# Antibody Fv design against a BFN domain-containing protein

The target was a BFN domain-containing protein from unclassified Armatimonadota, possibly just one domain of it.

Target sequence: MKVVGVYEHVEQGSGQPTAFVLLRDSRGRSVLIVIGKFEAMAISLALEGHSADRPLPYDLLNSVVEKMGGSVDRILIDDLWNNTYYAKVGLVVDGKSMEVDSRPSDAIALGLRAHARIYMAESVLEKAAVQEE

Starting Fv, numbered sequentially along each chain: VH: DVQLQESGPSLVKPSQTLSLTCSVTGDSITYGYWSWIRKFPGNRLEYMGYVGYDGDTYYNPSLKSRISITRDTSKNQYYLDLNSVTTEDTATYYCANVYNGYWGQGTLVTVSA VL: DIVLTQSPATLSVTPGNSVSLSCRASQSVLFLLHWYQQKSHESPRLLIKAATVRASGIPSRFSGSGSGTDFTLSINSVETEDFGMYFCQQILSLPLTFGGGTKLEIK

Here is the predicted structure of the unmutated complex.
């Protein structure tokens, strides 16, 4: 999966924008995931290569992982249940693989900073993909 | 603050390769998606393809055998090569980051004997 | 490919009046549609992102609405600097595609 961008949408009559991250795989399948505004800002900054004036929590998390001798290896969005997406952050510390449960928004924000690959389970793509090529 | 600028020849002969450069300032091409789009006489726009932040490319199937998009991250530039051009490739060529809506000024390339 | 059909091709308006420009997609693009303005000899200028969100620096008289296959760009109280070409672009499906444009001109 590649992160295409972050977009906001205002539904008619609400006045409150909802933020989304757009993902696309190599076959052209696209998935939109609802995310929070702060996570959207963090993802947008990473996609544009911009630094905030102060480190964001995701910058700190990546730094902590690195200082402990590890790296963020991969992001896996592995479940969609009751309209909620679930993700795992894959870590490698001293050659050992570990997984940490995460919201997809946080995992993507962290993974982009660590240059980790983002994967999505086929079962999630079958439920969530909005278009085939 | 992001600026894209196309450069290259304005006249290319049929059967030659059209080669253009996009110079990007205000952002790094190691982030986002960097595209080529052309506008034909008559105002029809055609998406040609991109090079992505990780170096992966996409080419419109209509151009797949003729198009190549490459980059040089040390110069913050990306490039279009379109092989075996004909007069039907006469167009204004734009470099763009279309997901964020940044476009260059465009450069007219005429293919003529 | 997703075809975007813009209407009308030309729209004549007296400054101060409001207008609506239409873009229709051959299949759903959800809300993933951009609107651009392009004046003669200028780069396309992003007006509306993802159907409804004004880009930075765009006056509040511009607004976007719609989702799925039907989209509208509205300009409330058109000003003389608003005349030019307007394009829609979908960003959901590769290849990305553009509408044929609507020319906004003084009546």
């Amino acid at each position: 999966m590649k992160v295409v961008g972050v977009y906001e949408h205002v539904e008619q009559g609400s006045g409150q924008p909802t933020a989304f991250v757009l993902l696309r795989d190599s076959r052209g399948r696209s998935v939109l995931i609802v995310i929070g505004k702060f996570e959207a800002m963090a993802i947008s900054l990473a996609l544009e290569g911009h630094s905030a004036d102060r480190p964001l929590p995701y910058d700190l998390l990546n730094s902590v992982v690195e200082k402990m001798g590890g790296s963020v290896d991969r992001i896996l969005i592995d479940d969609l249940w009751n309209n909620t997406y679930y993700a795992k952050v894959g870590l490698v510390v001293d050659g050992k693989s570990m997984e940490v449960d995460s919201r997809p928004s946080d995992a993507i924000a962290l993974g982009l900073r660590a240059h980790a690959r983002i994967y999505m389970a086929e079962s999630v793509l079958e439920k969530a993909a909005v278009q085939e090529e | 603050d992001v600026q894209l600028q196309e450069s290259g020849p304005s006249l290319v002969k049929p059967s030659q390769t059209l080669s253009l450069t996009c110079s990007v300032t205000g952002d790094s091409i190691t982030y986002g998606y960097w595209s080529w789009i052309r506008k034909f006489p008559g105002n029809r726009l055609e998406y040609m393809g991109y090079v992505g932040y990780d170096g992966d490319t996409y080419y419109n199937p209509s151009l797949k055998s003729r198009i190549s998009i490459t980059r040089d991250t040390s110069k913050n530039q990306y490039y279009l090569d379109l092989n075996s051009v004909t007069t039907e490739d006469t167009a204004t060529y734009y470099c763009a980051n279309v997901y964020n809506g940044y476009w260059g000024q465009g450069t007219l390339v005429t293919v003529s004997a | 490919d997703i075809v975007l059909t813009q209407s009308p091709a030309t729209l004549s308006v007296t400054p101060g009046n409001s207008v609506s420009l239409s873009c229709r997609a051959s299949q759903s693009v959800l809300f993933l549609l951009h609107w651009y303005q392009q004046k003669s000899h200028e780069s396309p200028r992003l007006l509306i992102k993802a159907a409804t969100v004004r880009a930075s620096g765009i006056p509040s008289r511009f607004s976007g609405s719609g989702s799925g296959t039907d989209f509208t760009l509205s300009i409330n109280s058109v000003e003389t600097e608003d005349f030019g070409m307007y394009f829609c672009q979908q960003i959901l499906s590769l290849p990305l595609t553009f509408g044929g444009g609507t020319k906004l001109e003084i009546k």

All structures were computer models, and the binding outcomes drawn from them are predictions rather than measurements.

## 1. Light-chain F31V and L32F

Both mutations fell in CDR-L1, where Phe31 lay against target His9, Phe20 and Leu32, and light-chain Leu32 against target Tyr7, Leu22 and Leu32. Predicted binding was severely impaired, and the starting Fv remained the working design.

The mutant could not be placed reliably on the target. Shrinking one side chain while enlarging its neighbor may have spoiled the fit to this largely hydrophobic patch, though neither change was tested alone.

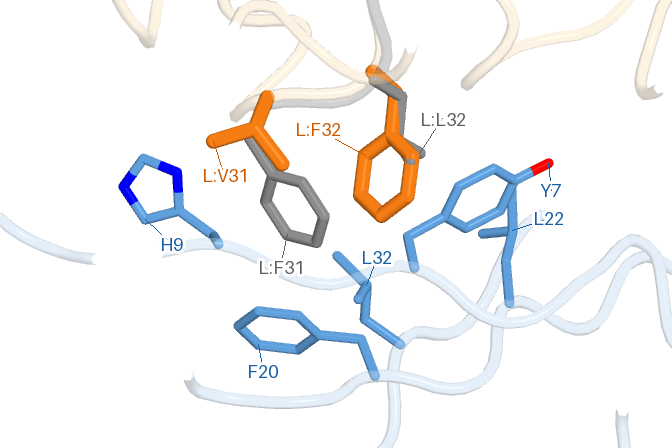
Light-chain F31V and L32F near target Tyr7, His9, Phe20, Leu22 and Leu32, with old side chains gray, new ones orange and target residues blue. In every panel, a dashed line is a polar contact in that particular model; the text follows the consensus of the predictions, so the two can differ.

## 2. Light-chain F31L and A50G

Light-chain Phe31, on target His9, Phe20 and Leu32, was changed along with CDR-L2 Ala50, which touched target Tyr7. The mutant was predicted to rank far below the working design as a binder and was dropped.

No dependable binding mode emerged. Leucine lacks the flat aromatic face and glycine has no side chain, so either could have cost packing.

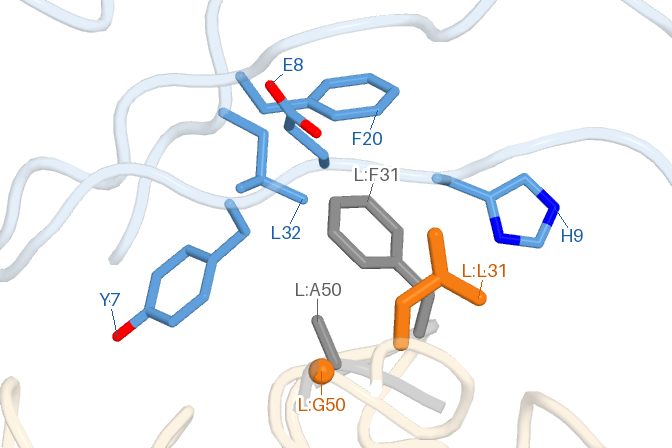
Light-chain F31L and A50G near target Tyr7, Glu8, His9, Phe20 and Leu32.

## 3. Heavy-chain Y31P

Tyr31 in CDR-H1 rested on target Leu47, Glu48 and Gly49, at the end of a helix. With proline there, the modeled complex appeared about as stable as before, and the working design was unchanged.

Pro31 covered the same residues, while heavy-chain Asp27 gained a hydrogen bond and packing with target His50, and heavy-chain Tyr33 reached target Val3. A compact ring apparently could stand in for tyrosine.

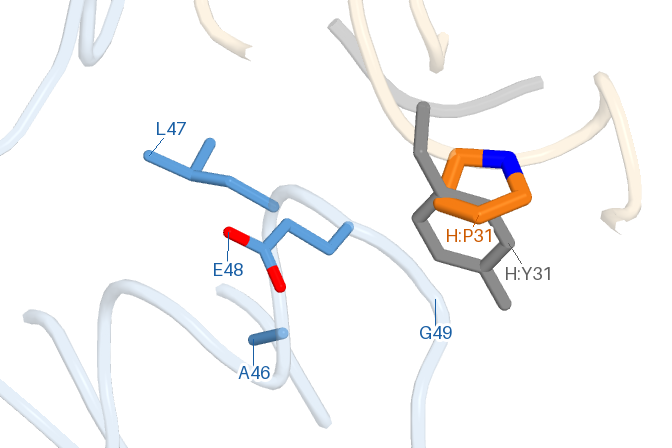
Heavy-chain Y31P near target Ala46, Leu47, Glu48 and Gly49.

## 4. Heavy-chain Y31L

The same tyrosine, on target Leu47, Glu48 and Gly49, became leucine. Predicted binding got worse, so Tyr31 stayed.

The model gave no trustworthy placement. Since proline had been tolerated, shape probably mattered more here than hydrophobicity alone.

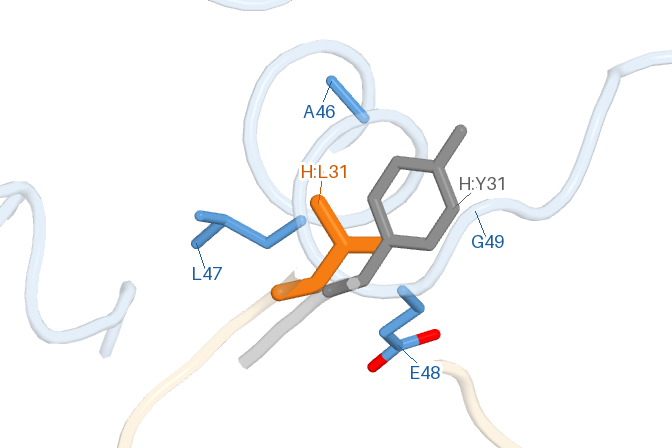
Heavy-chain Y31L near target Ala46, Leu47, Glu48 and Gly49.

## 5. Heavy-chain Y53E and light-chain L30E

Tyr53 in CDR-H2 only grazed target Lys2 and Val3, while Leu30 in CDR-L1 contacted target Leu32 and Val130. The mutations yielded a binder expected to grip less firmly than the working design, and were discarded.

Its position on the target was uncertain. Carboxylates are costly to bury against nonpolar groups, which could have mattered at either site.

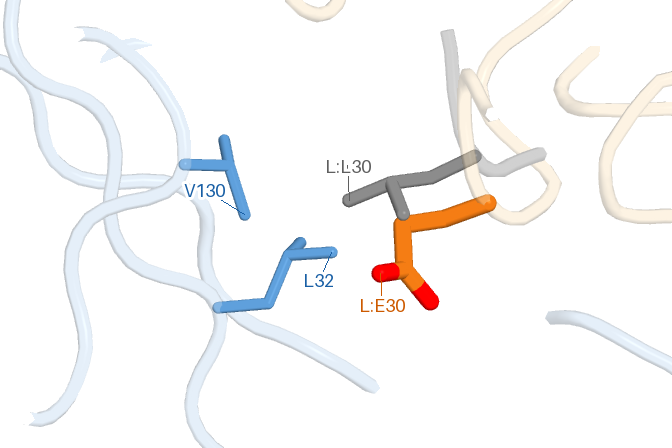
Light-chain L30E near target Leu32 and Val130.

## 6. Heavy-chain Y33N and light-chain F31R

Tyr33 in CDR-H1 hydrogen-bonded to the backbone of target Val3 and leaned on Val4; light-chain Phe31 covered target His9, Phe20 and Leu32. Binding was predicted to be impaired, and neither mutation was kept.

The complex could not be modeled with confidence. Asparagine may have been too short to replace tyrosine, or arginine too polar for the hydrophobic patch.

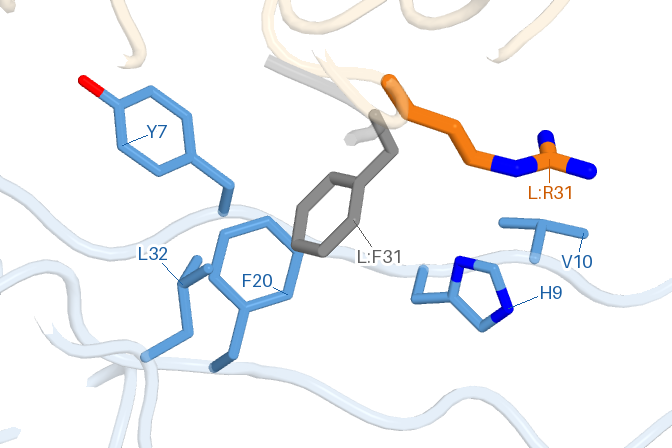
Light-chain F31R near target Tyr7, His9, Val10, Phe20 and Leu32.

## 7. Heavy-chain D27I and Y99N

Asp27 in CDR-H1 had only marginal contact with target Glu48 and His50. Tyr99 in CDR-H3 packed on target Val4 and hydrogen-bonded to Arg24 and, through its own backbone, to Tyr7. The mutant was predicted to rank above the working design and replaced it.

Ile27 packed against target Glu48, and Asn99 hydrogen-bonded to target Tyr7 and the Val4 backbone. Removing an acid near Glu48 may have helped, as may fitting a small amide against the strand, but their contributions could not be separated.

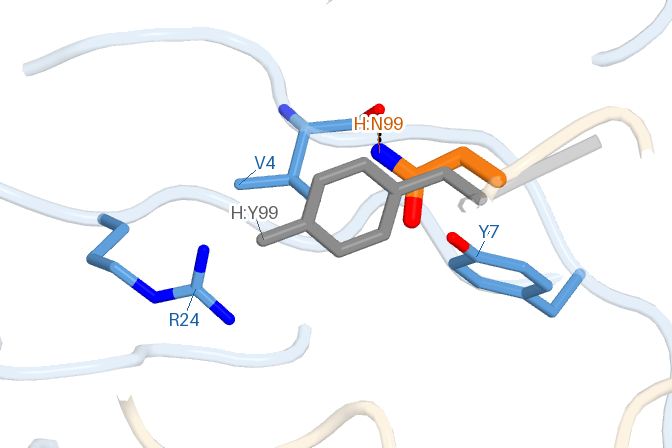
Heavy-chain Y99N near target Val4, Tyr7 and Arg24.

## 8. Light-chain L30Y

Light-chain Leu30 by now touched only target Val130. Carrying L30Y, the predicted complex appeared about as stable as that of the working design, which kept leucine.

Tyr30 also lay on Val130 and found no new partner, suggesting room for extra bulk but no reward for it.

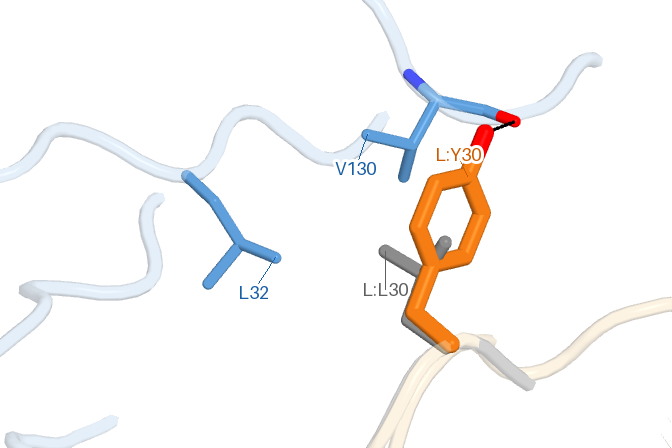
Light-chain L30Y near target Leu32 and Val130.

## 9. Heavy-chain D54Q

Asp54 in CDR-H2 packed on target Lys2 and formed a salt bridge with it. Under D54Q, predicted binding got better, and the mutation joined the working design.

Gln54 retained the packing and made a hydrogen bond to Lys2. Elsewhere in the heavy chain, Tyr53 gained contact with target Leu47 and Asn100 with Glu48, while Ile27 lost Glu48 and Asp56 lost its own salt bridge to Lys2. Exposed salt bridges often contribute little, and the longer, neutral side chain may have let the loops settle more favorably.

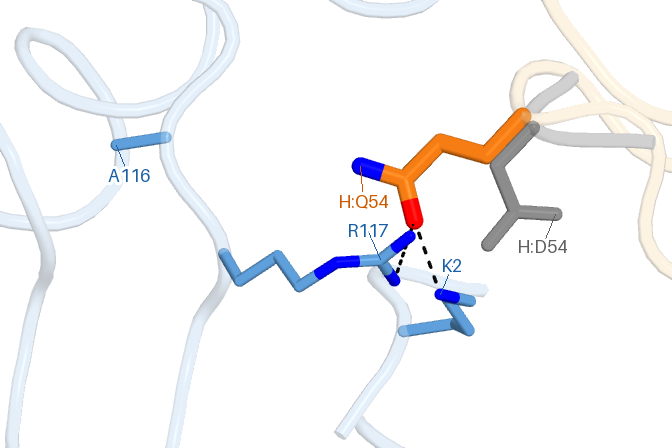
Heavy-chain D54Q near target Lys2, Ala116 and Arg117.

## 10. Heavy-chain G32T

Gly32 in CDR-H1 made a backbone-to-backbone hydrogen bond with target Leu47. G32T yielded a binder predicted to grip more firmly and was carried forward.

Thr32 preserved that bond and added packing on target Leu47 and Glu48. Heavy-chain Ile27 regained contact with Glu48, while heavy-chain Asn100 stopped packing on it. Threonine probably filled empty space and may also have stiffened the loop.

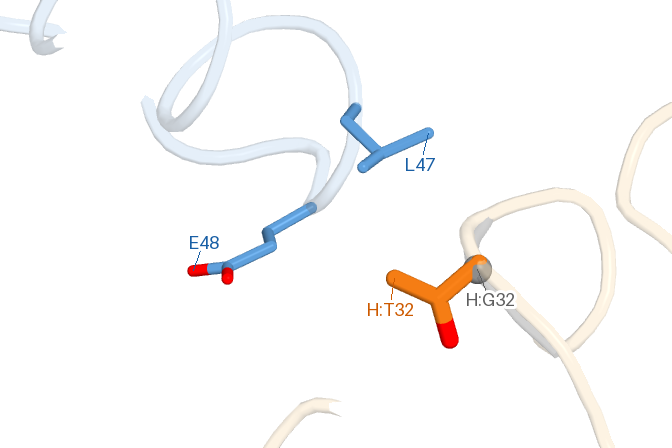
Heavy-chain G32T near target Leu47 and Glu48.

## 11. Heavy-chain Y31F

Heavy-chain Tyr31 still sat on target Leu47, Glu48 and Gly49. Predicted binding was essentially preserved under Y31F, and the working design stood.

Phe31 made the same contacts, so the hydroxyl appeared dispensable.

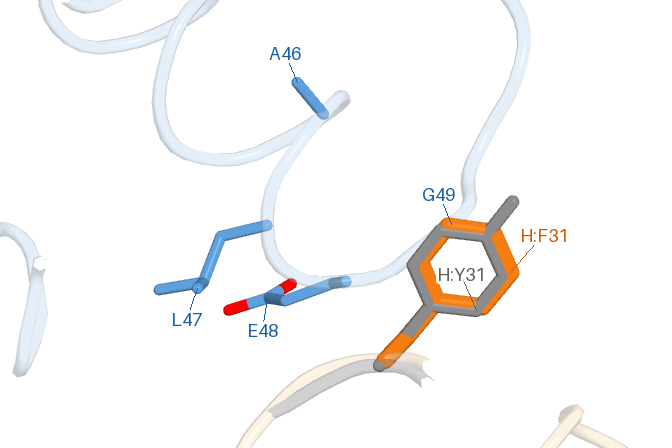
Heavy-chain Y31F near target Ala46, Leu47, Glu48 and Gly49.

## 12. Heavy-chain Y53V

Heavy-chain Tyr53 now packed on target Lys2, Leu47 and Leu112 and hydrogen-bonded to the Val3 backbone. With valine, the binder was predicted to rank far below the working design, so tyrosine was retained.

No convincing arrangement of the complex was found. Valine presumably lacked both the reach to span strand and helices and a polar group for the hydrogen bond.

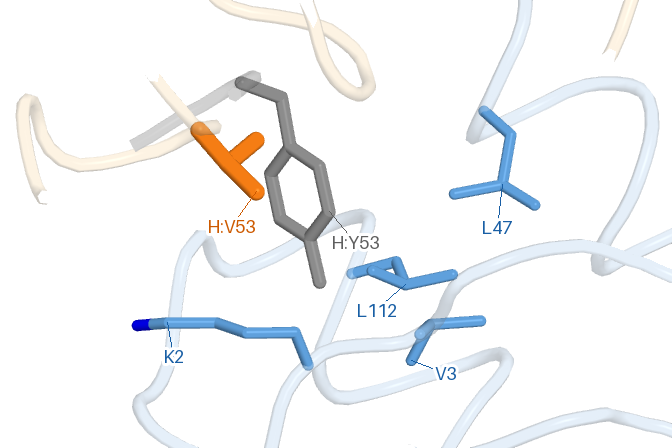
Heavy-chain Y53V near target Lys2, Val3, Leu47 and Leu112.

## 13. Heavy-chain Y31M

Methionine replaced the heavy-chain Tyr31 ring on target Leu47, Glu48 and Gly49. The modeled complex appeared less stable, and the mutation was set aside.

Met31 touched Glu48 and Gly49 but missed Leu47. Together with the leucine result, this suggested that rings suited the spot better than flexible open chains.

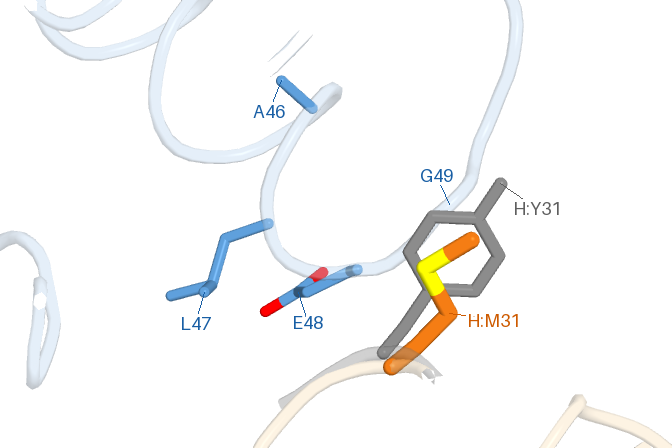
Heavy-chain Y31M near target Ala46, Leu47, Glu48 and Gly49.

## 14. Light-chain L94Y and P95N

In CDR-L3, Leu94 lay against target Arg24, and Pro95 had no persistent target contact. Predicted binding got better, and both mutations entered the working design.

Tyr94 packed on target Arg24 and Gly28 and hydrogen-bonded to the Asp25 backbone; Asn95 found no steady partner. Light-chain Ile2 and the backbone of light-chain Asp1 engaged target Glu132, although this brought like charges together. Heavy-chain Ile27 lost target Glu48, and heavy-chain Tyr53 lost Lys2 and Leu112. The longer reach of Tyr94 was a plausible cause of the gain, but removing proline could also have reshaped the loop.

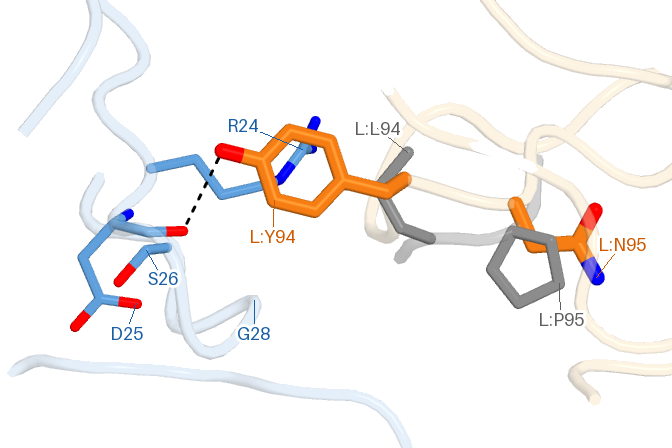
Light-chain L94Y and P95N near target Arg24, Asp25, Ser26 and Gly28.

## 15. Heavy-chain Y53A and light-chain I91Y

Heavy-chain Tyr53 hydrogen-bonded to the backbone of target Val3 and touched Leu47. Ile91 in CDR-L3 packed on target Tyr7 and bonded through its backbone to Arg24. The mutations yielded a binder predicted to grip far less firmly, and were rejected.

Ala53 had no lasting contact, and heavy-chain Thr32 lost its backbone bond to target Leu47. Tyr91 kept the old contacts and added target Leu22, while light-chain Ala50 traded packing on target Tyr7 for a backbone bond to His9. Given the Y53V result, losing Tyr53 was the likelier cause, though I91Y may have contributed.

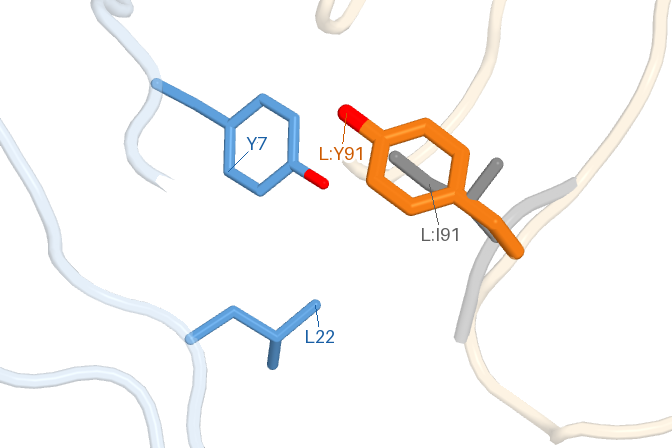
Light-chain I91Y near target Tyr7 and Leu22.

## 16. Heavy-chain I27V and N99D

Heavy-chain Ile27 just brushed target Glu48, and heavy-chain Asn99 hydrogen-bonded to the target Val4 backbone. Predicted binding was greatly impaired, and the working design was left as it was.

Val27 touched target Gly49, and Asp99 packed on Val4 and formed a salt bridge with Lys2. Heavy-chain Tyr33 and Tyr50 also reached Lys2. However, heavy-chain Tyr31 left target Leu47 and Glu48 for His115, and heavy-chain Thr32 lost its backbone bond to Leu47. The new charge pair may have pulled the heavy chain out of position, although I27V was not ruled out.

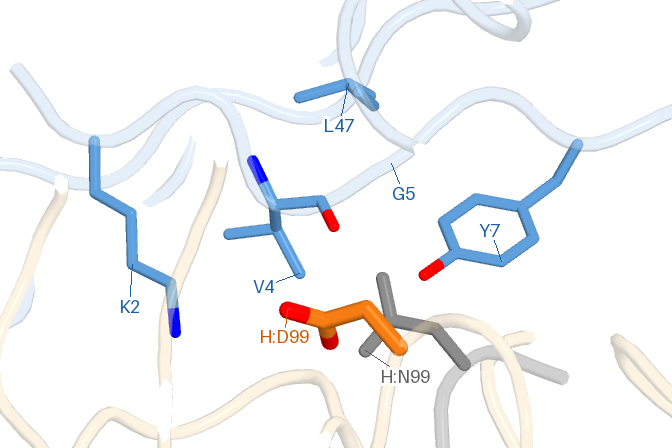
Heavy-chain N99D near target Lys2, Val4, Gly5, Tyr7 and Leu47.

## The final design

The best design came from trial 14 and carried heavy-chain D27I, G32T, D54Q and Y99N with light-chain L94Y and P95N. It was predicted to bind far better than the starting Fv, with a confidently modeled interface.

Final sequence: VH: DVQLQESGPSLVKPSQTLSLTCSVTGISITYTYWSWIRKFPGNRLEYMGYVGYQGDTYYNPSLKSRISITRDTSKNQYYLDLNSVTTEDTATYYCANVNNGYWGQGTLVTVSA VL: DIVLTQSPATLSVTPGNSVSLSCRASQSVLFLLHWYQQKSHESPRLLIKAATVRASGIPSRFSGSGSGTDFTLSINSVETEDFGMYFCQQILSYNLTFGGGTKLEIK

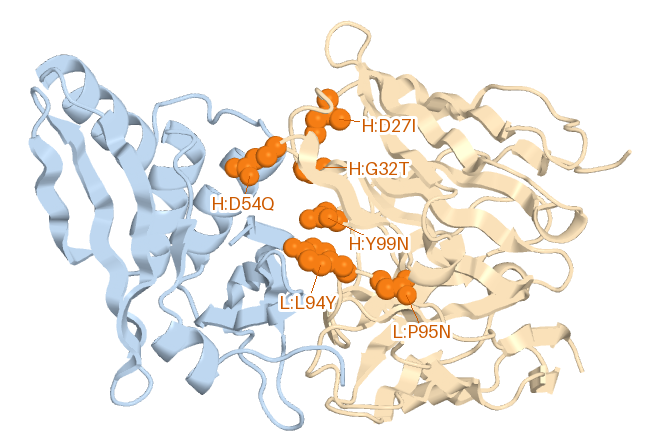
The final complex, with the target pale blue, the binder pale orange and side chains that differ from the start as orange spheres.

## What the target wants from a binder

On the heavy-chain side, the predictions favored hydrogen bonds to exposed target backbone, supported by packing. Tyr33 and Tyr53 bonded to target Val3, Asn99 to Val4, and Thr32 to Leu47. Position 53 appeared to need tyrosine's reach, position 32 preferred threonine to glycine, and position 54 preferred neutral glutamine to aspartate beside target Lys2. Position 31 accepted a ring, whether tyrosine, phenylalanine or proline.

On the light-chain side, the favored design covered target Tyr7, His9, Phe20, Leu22 and Leu32 with nonpolar Phe31, Leu32, Ala50 and Ile91. The backbones of light-chain Ile91 and Leu92 held target Arg24, and Tyr94, introduced with Asn95, extended the contact to target Asp25 and Gly28. Light-chain position 30 took leucine or tyrosine against target Val130.

The predictions argued against leucine or methionine at heavy-chain 31 and small side chains at heavy-chain 53. Every design that replaced light-chain Phe31 or added a charged residue also fared worse, though always with a second mutation present. Close packing and backbone hydrogen bonds were favored over salt bridges to target Lys2.